The binder covers a patch of strands and loops on a tail assembly chaperone E/41/14-like protein from Enterobacterales, where aliphatic side chains and prolines lie beside an acidic loop and backbone groups open to hydrogen bonding.

Target sequence: MSEQNENIVILEEPIKRGDTLITQIEIIKPNAGHLRGIGLAALANADVDALTVILPRITVPNLTTQDCKSLHLPDLIAMAGKVIGFLSPKSEQ

Starting antibody Fv: VH: EVKLEESGGGLVQPGGSMKLSCVASGFSIEDIQMNWVRQSPEKGLDWVAEIIKTRNGYVTHYAESVKGRFTISRDDSKNSVYLQMNNLRPEDTGIYYCTPLHIKLDYWGQGTLVTVSA VL: DVVMTQTPLSLPVSLGDQASISCRSSQSLQRFLGKNDLHWFLQKPGQSPKLLIYKASKRLSGVPERFSGSGSGTDFTLKISRVEAEDLGVYFCSQSRYLPRTFGGGTKLEIK

Co-folded model of the target and the binder:
């Protein structure tokens, strides 16, 4: 399987959205528009403020800023890893 | 109350086909990864397939033992998950459970028995 | 796939005994933050599996303190300090670190 599986985060702690629960988040590969107003170095260092700005723009379903601020830390780290992975060149193995 | 209800199992001969259904109530499956897990006395619990909603449709994965023969699908408007099983083999015999397979959503149905008998 | 090996396959006990069940994984289940993606389920006769212990050692709400999980990396143990009749059934370990998710073969806890 290919890129779609690599872009999905399964949340350890479900996000409650009204009567529904969210356990899966797709992370869209960011483009320059998604990165507007965000320092690339901050994002590459998993800066929480930077992540809180970009994740609402690139998540499906869309997370809110409050969702991001309330994320279970392992889940935030998993999402950060996907985002940072998009910034890194795919290199040799 | 949260409930998952599997159905559609029964007796089938080798090479046959069968479609399982799972209906959820008390919660929405729409943004939840869903799975089929089967259980037999010989193999115990055995993950079968998963289905994940994406913006472009669904992503599915299968255990190697069922790849090419089984198809998982879902209808979120009916809060349901399905498993189409083709070219069934005796080793596919077991109780089939529908579950998020998630430590915070420990929901399992009662299972539906599939018997593939020569 | 990560192979999960449980021992023993059958564990006959008397009520009140201590029981110990081992689970070994073919690859480390320990994540960077030190957490282990190893979980224990109990399936009572005629029922579906129910989660008891998650992340190797954390009891799900409502699980009695007589259940304890331990271990790290590839070796994990579930202990029951005083077996009660309601504890009888089949115990499964499961890993969630690698895809596909895999299960141990089960340990049947039964009265001897």
């Amino acid at each position: 399987m290919s890129e779609q599986n690599e872009n999905i985060v399964i949340l350890e702690e479900p996000i409650k959205r009204g009567d529904t629960l969210i356990t899966q988040i797709e992370i869209i590969k960011p483009n320059a528009g998604h990165l507007r107003g965000i320092g690339l170095a901050a994002l590459a260092n998993a800066d929480v403020d930077a992540l809180t700005v970009i994740l609402p723009r690139i998540t499906v379903p869309n997370l809110t800023t409050q969702d991001c601020k309330s994320l279970h830390l392992p889940d935030l780290i998993a999402m950060a890893g996907k985002v940072i992975g998009f910034l890194s060149p795919k290199s040799e193995q | 109350e949260v409930k998952l209800e599997e159905s559609g199992g029964g007796l089938v001969q080798p090479g046959g086909s069968m479609k399982l259904s799972c209906v959820a109530s008390g919660f929405s499956i729409e943004d939840i990864q869903m799975n089929w897990v089967r259980q037999s006395p010989e193999k115990g619990l055995d993950w079968v397939a998963e289905i994940i909603k994406t913006r472009n449709g669904y992503v599915t994965h299968y255990a190697e033992s069922v790849k090419g023969r089984f198809t998982i699908s879902r209808d979120d408007s009916k809060n349901s998950v399905y498993l189409q099983m083709n070219n069934l083999r005796p080793e596919d015999t077991g109780i089939y459970y529908c579950t998020p397979l998630h430590i915070k959503l420990d929901y399992w149905g009662q299972g539906t028995l599939v018997t593939v008998s020569a | 796939d990560v192979v999960m090996t449980q021992t023993p396959l059958s564990l006959p006990v008397s009520l009140g005994d201590q029981a110990s069940i081992s689970c070994r994984s073919s690859q480390s289940l320990q994540r960077f933050l030190g957490k282990n993606d190893l979980h224990w389920f109990l399936q009572k006769p005629g029922q579906s599996p129910k989660l008891l212990i998650y992340k190797a050692s954390k009891r799900l709400s409502g699980v009695p303190e007589r259940f304890s999980g331990s271990g790290s990396g590839t070796d994990f143990t579930l202990k029951i300090s005083r077996v009660e009749a309601e504890d009888l059934g089949v115990y499964f370990c499961s890993q969630s670190r690698y895809l596909p998710r895999t299960f141990g073969g089960g340990t049947k806890l039964e009265i001897k």

All structures and effects of sequence changes described here are computed predictions, not measurements. Binder residues carry H: or L: for the heavy or light chain, target residues have no prefix, and numbering is sequential along each chain.

At the start, CDR-H1 lies along the target from Thr20 to Gln24, while CDR-H2 reaches Ile8, Gln24 and Glu26. CDR-H3 meets the loop bearing Glu12, Glu13 and Pro14, where L:Lys55 adds a salt bridge to Glu12.

Against the starting design, the H:Ile32Val + H:Leu105Val variant wins on predicted affinity. In CDR-H1, the smaller H:Val32 still rests against Leu21 and Thr23. In CDR-H3, H:Val105 trades the leucine's contact with Thr23 for Pro14 and Leu21. Nearby, H:Gln33 gives up a backbone hydrogen bond to Gln24. The valines may fit this largely nonpolar patch more comfortably, though neither can be credited alone. This variant becomes the incumbent, the design on which further changes are made.

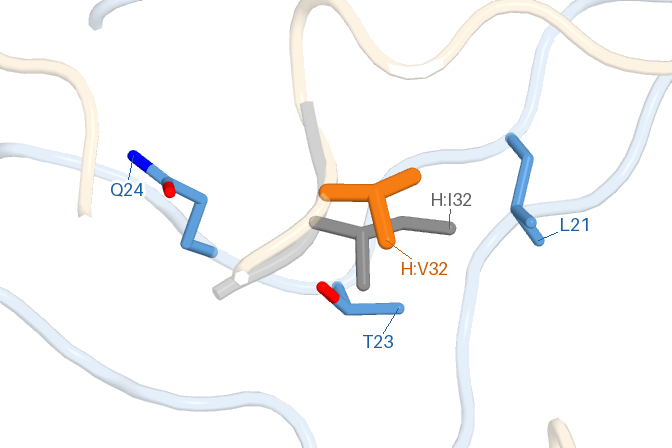
H:Ile32Val beside Leu21, Thr23 and Gln24, with the old side chain gray, the new one orange and target residues blue. Dashes in these pictures mark polar contacts in a single prediction; some don't hold up in repeat predictions, and the text doesn't count them.

H:Asp31Tyr + H:Gln33Arg strengthens modelled binding to the target. Like the aspartate, H:Tyr31 touches Ile22 and Pro61 and pairs its backbone with those of Thr23 and Gln24. H:Arg33 keeps a backbone hydrogen bond to Thr23 and picks up Ile10. An aromatic ring plausibly suits an isoleucine and a proline better than a carboxylate does, but the effects of these CDR-H1 changes are not separated here. Both are carried forward.

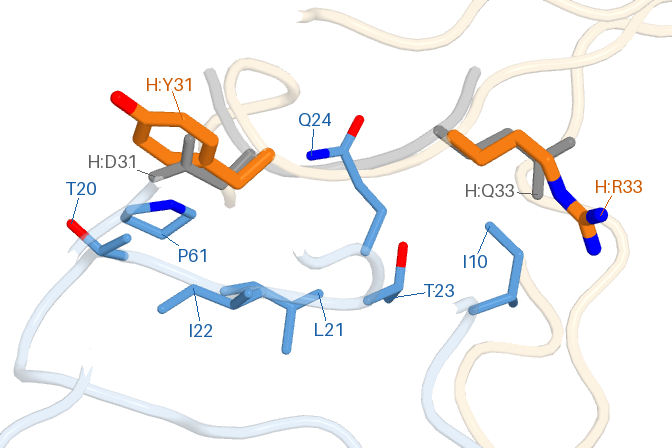
H:Asp31Tyr + H:Gln33Arg with Ile10, Pro61 and the stretch from Thr20 to Gln24.

In brief, the prediction for H:Tyr31Lys + H:Arg55Asn is far worse. The changes remove the ring lying on Ile22 and Pro61 and shorten the CDR-H2 residue that touches Ile28 and makes a backbone hydrogen bond to Glu26. The variant cannot be placed reliably on the target, so its contacts are unknown and either change could be responsible. The incumbent stays.

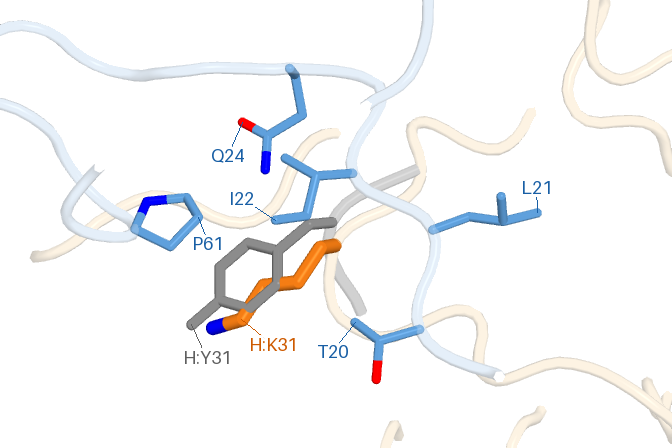
H:Tyr31Lys near Ile22, Gln24 and Pro61.

The H:Val32Glu + H:Lys104Arg variant is expected to bind less tightly than the incumbent. H:Glu32 gains a hydrogen bond to Thr23 but leaves Leu21, while H:Arg104 in CDR-H3 preserves the salt bridge to Glu13 and the contact with Pro14. Elsewhere, H:Arg33 loses its bond to Thr23 and H:Val105 loses Pro14. A charge next to Leu21 may unsettle the surrounding fit, although the arginine could contribute too. Neither is kept.

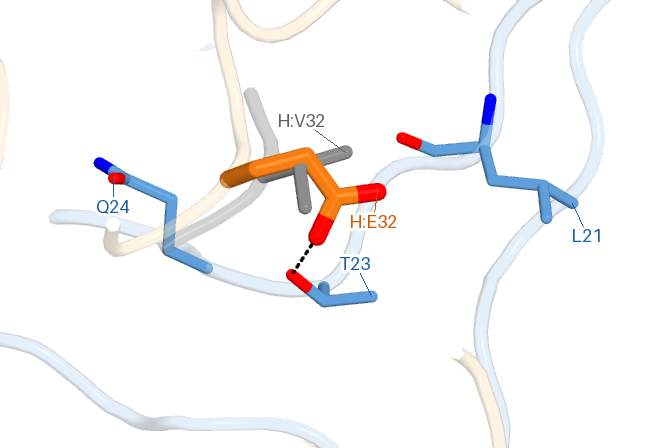
H:Val32Glu with Leu21, Thr23 and Gln24.

Under H:Val105Lys, computed affinity for the target goes down. Lysine meets Pro14 and Leu21 just as valine does, so no lost partner accounts for the drop. The likely cost is holding a flexible, charged side chain against nonpolar groups that offer no countercharge. Valine stays.

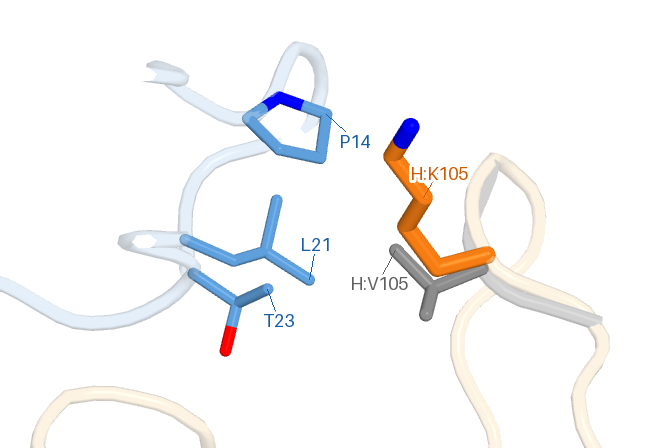
H:Val105Lys beside Pro14, Leu21 and Thr23.

H:Val32Pro + H:Lys53His seems to diminish predicted affinity sharply. In the incumbent, H:Val32 sits on Leu21 and Thr23, and H:Lys53 in CDR-H2 makes a backbone hydrogen bond to Gln24. No trustworthy arrangement emerges for the variant. Proline could distort CDR-H1 right where it pairs with the target's backbone, but the histidine's share is unknown, and both are dropped.

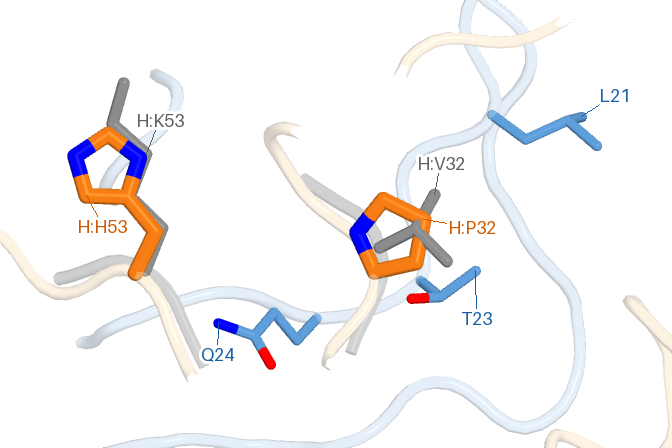
H:Val32Pro + H:Lys53His around Leu21, Thr23 and Gln24.

Against the incumbent, the H:Val59Ile variant ties on predicted affinity. This CDR-H2 side chain shifts from Asn5 to Ile8, apparently exchanging one contact for another of similar worth. The incumbent keeps its valine.

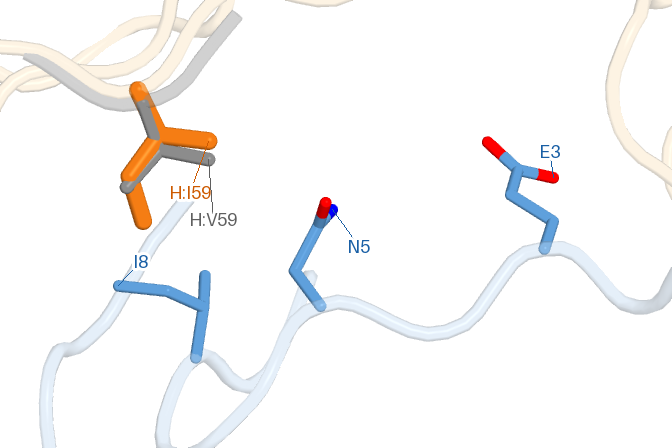
H:Val59Ile with Glu3, Asn5 and Ile8.

H:His102Ile + H:Lys104Ile weakens modelled binding. H:Ile102 still touches Pro14 and Thr23, but lacks the histidine's hydrogen bond to the Leu11 backbone and its contact with Glu12. H:Ile104 leans on Glu13 with no salt bridge and no longer reaches Pro14. New contacts from H:Phe27 and H:Tyr107 to Leu21 do not make up the difference, which suggests that the acidic loop prefers polar partners in CDR-H3. The pair is set aside.

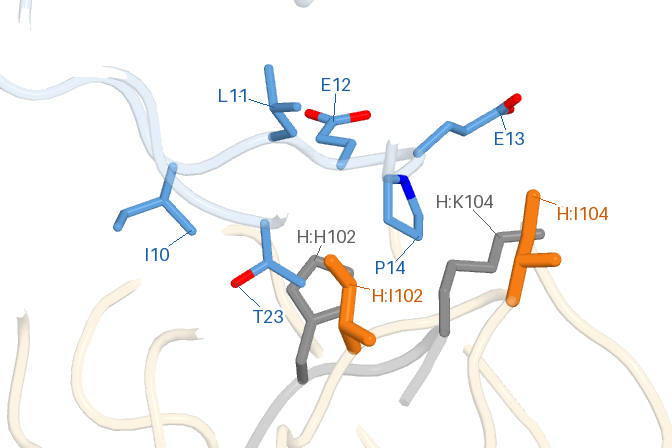
H:His102Ile + H:Lys104Ile facing Leu11, Glu12, Glu13, Pro14 and Thr23.

In a word, the predicted effect of L:Arg31Lys is neutral. Neither side chain engages the target consistently from this CDR-L1 position, and the positive charge is conserved. The change is not adopted.

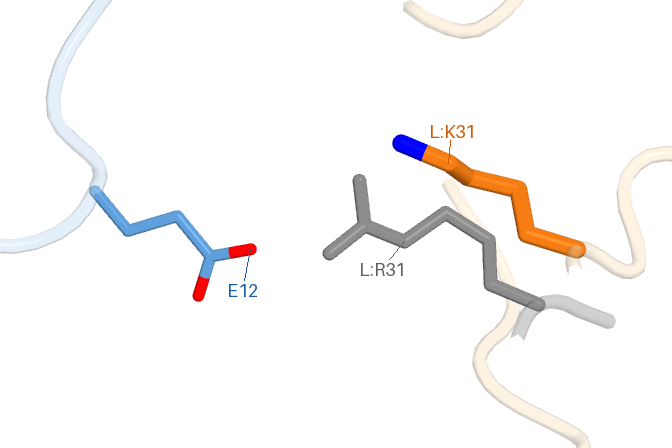
L:Arg31Lys shown with Glu12.

The H:Tyr31Arg + L:Phe32Leu variant is predicted to hold the target less tightly than the incumbent. H:Arg31 retains Ile22, Pro61 and the backbone pairing, while neither L:Phe32 nor L:Leu32 in CDR-L1 makes a lasting contact. The contacts therefore leave the loss unexplained, though a charged group may suit Ile22 and Pro61 less well than a ring. The incumbent stands.

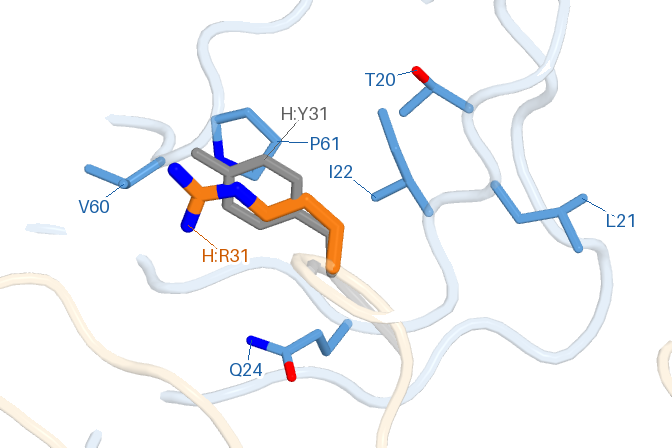
H:Tyr31Arg near Ile22, Gln24, Val60 and Pro61.

Under H:Tyr31Trp + H:Val105Leu, computed affinity holds about steady. The larger ring adds Val60 to Ile22 and Pro61, and keeps the backbone bond with Thr23 but not Gln24. H:Leu105 holds Leu21 and swaps Pro14 for Thr23, while L:Phe32 comes to touch Ile77 on a target helix. Gains and losses may cancel, and neither change goes forward.

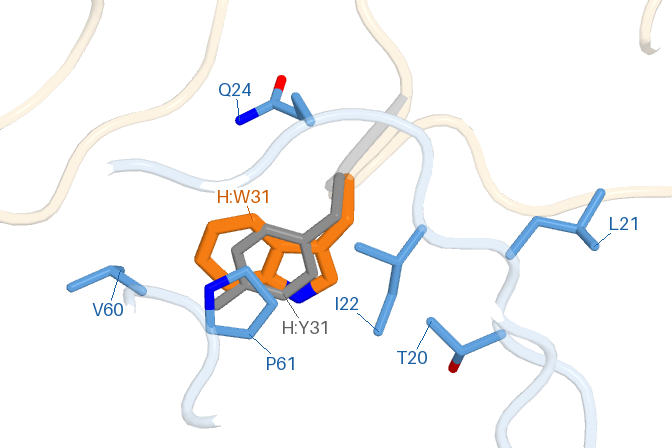
H:Tyr31Trp near Ile22, Gln24, Val60 and Pro61.

L:Lys35Arg seems to enhance predicted affinity. The lysine in CDR-L1 only grazes Pro74 on a target helix, whereas arginine settles against it and forms a salt bridge with Glu12. Its longer reach and broad guanidinium group probably let it serve both partners at once. Made alone, this change earns the credit, and it joins the incumbent.

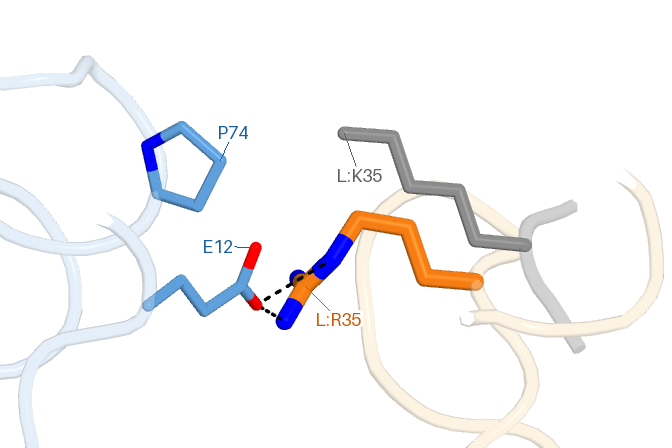
L:Lys35Arg with Glu12 and Pro74.

H:Arg33Gln + H:Ile103Pro leaves modelled binding essentially unchanged. Glutamine reproduces the arginine's contact with Ile10 and its backbone hydrogen bond to Thr23. In CDR-H3, proline forfeits only a faint touch on Glu12. The tie hints that H:Tyr31 mattered more than H:Arg33 in their joint gain, though the accompanying proline prevents a clean test. The incumbent is retained.

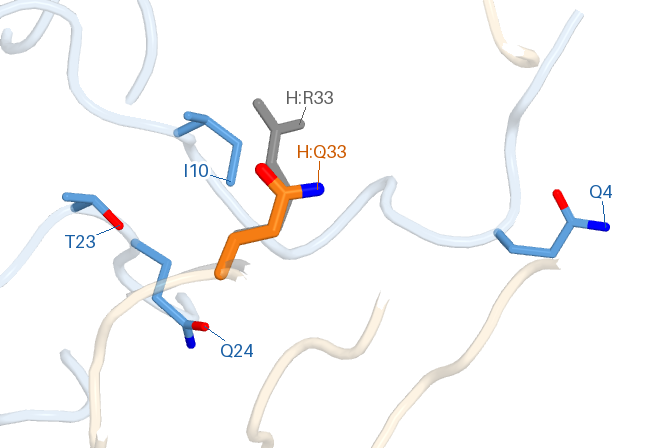
H:Arg33Gln beside Ile10, Thr23 and Gln24.

Summed up, the prediction for H:Ile52Asn is far worse. In the incumbent, this CDR-H2 isoleucine lies against Ile8 on a target strand, and with asparagine no dependable binding geometry is found. A polar amide of similar size presumably cannot replace that hydrophobic contact, or perhaps the support isoleucine gives its own loop. Isoleucine stays.

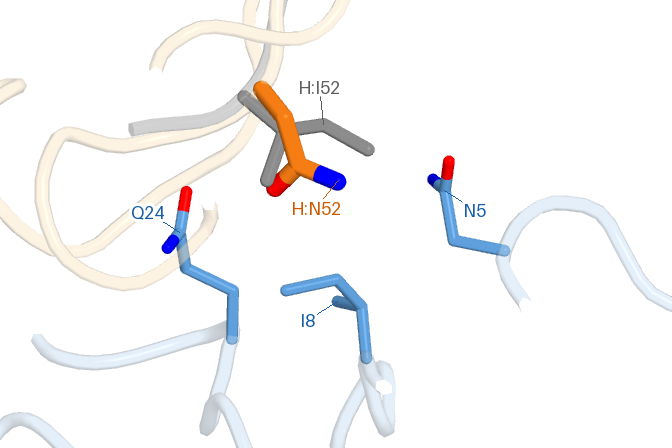
H:Ile52Asn laid onto the incumbent's pose, with Asn5, Ile8 and Gln24.

The H:Glu30Lys + H:Ile52Asn variant is expected to bind far less tightly than the incumbent. H:Glu30 in CDR-H1 has no stable partner on the target, and the isoleucine facing Ile8 is again replaced. The complex is too uncertain to read contacts from. Since H:Ile52Asn alone causes a large loss, the charge reversal evidently fails to rescue it, and its own effect is unknown. Neither change is kept.

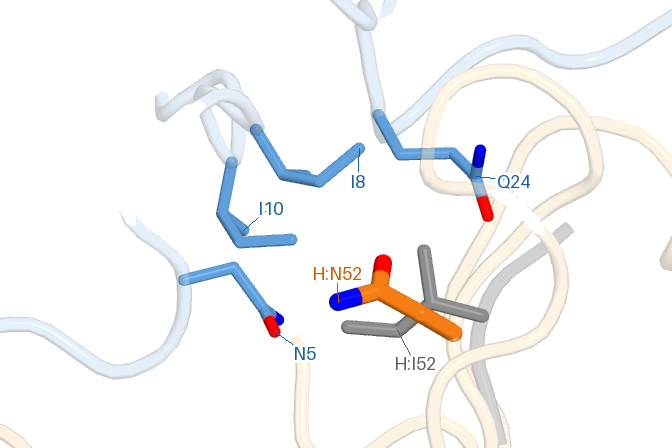
H:Ile52Asn from the paired variant, overlaid on the incumbent's pose with Asn5, Ile8, Ile10 and Gln24.

The best design overall carries H:Asp31Tyr + H:Ile32Val + H:Gln33Arg + H:Leu105Val + L:Lys35Arg. It is predicted to bind far better than the start, with moderate confidence in the modelled interface.

Final sequence: VH: EVKLEESGGGLVQPGGSMKLSCVASGFSIEYVRMNWVRQSPEKGLDWVAEIIKTRNGYVTHYAESVKGRFTISRDDSKNSVYLQMNNLRPEDTGIYYCTPLHIKVDYWGQGTLVTVSA VL: DVVMTQTPLSLPVSLGDQASISCRSSQSLQRFLGRNDLHWFLQKPGQSPKLLIYKASKRLSGVPERFSGSGSGTDFTLKISRVEAEDLGVYFCSQSRYLPRTFGGGTKLEIK

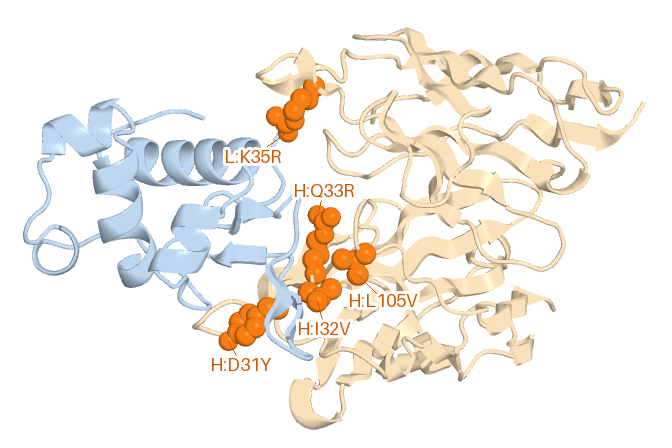
The whole final complex, with the target pale blue, the binder pale orange and side chains that differ from the start as orange spheres.

The predictions favor a binder that pairs its CDR-H1 backbone with Thr23 and Gln24 and covers the nonpolar surface around them. That means an aromatic ring such as H:Tyr31 over Ile22 and Pro61, compact aliphatic side chains such as H:Val32 and H:Val105 around Leu21, and the hydrophobic H:Ile52 against Ile8. At the acidic loop they favor polar and basic partners: H:His102 for the Leu11 backbone, H:Lys104 for Glu13, and L:Arg35 with L:Lys55 for Glu12. Positions H:33, H:59, H:103 and L:31 appear to tolerate the alternatives tried.

The clearest things to avoid are asparagine at H:52 and lysine at H:105. On the weaker evidence of paired changes, the predictions also disfavor charge at H:31, glutamate or proline at H:32, histidine at H:53, asparagine at H:55, and purely hydrophobic side chains at H:102 and H:104.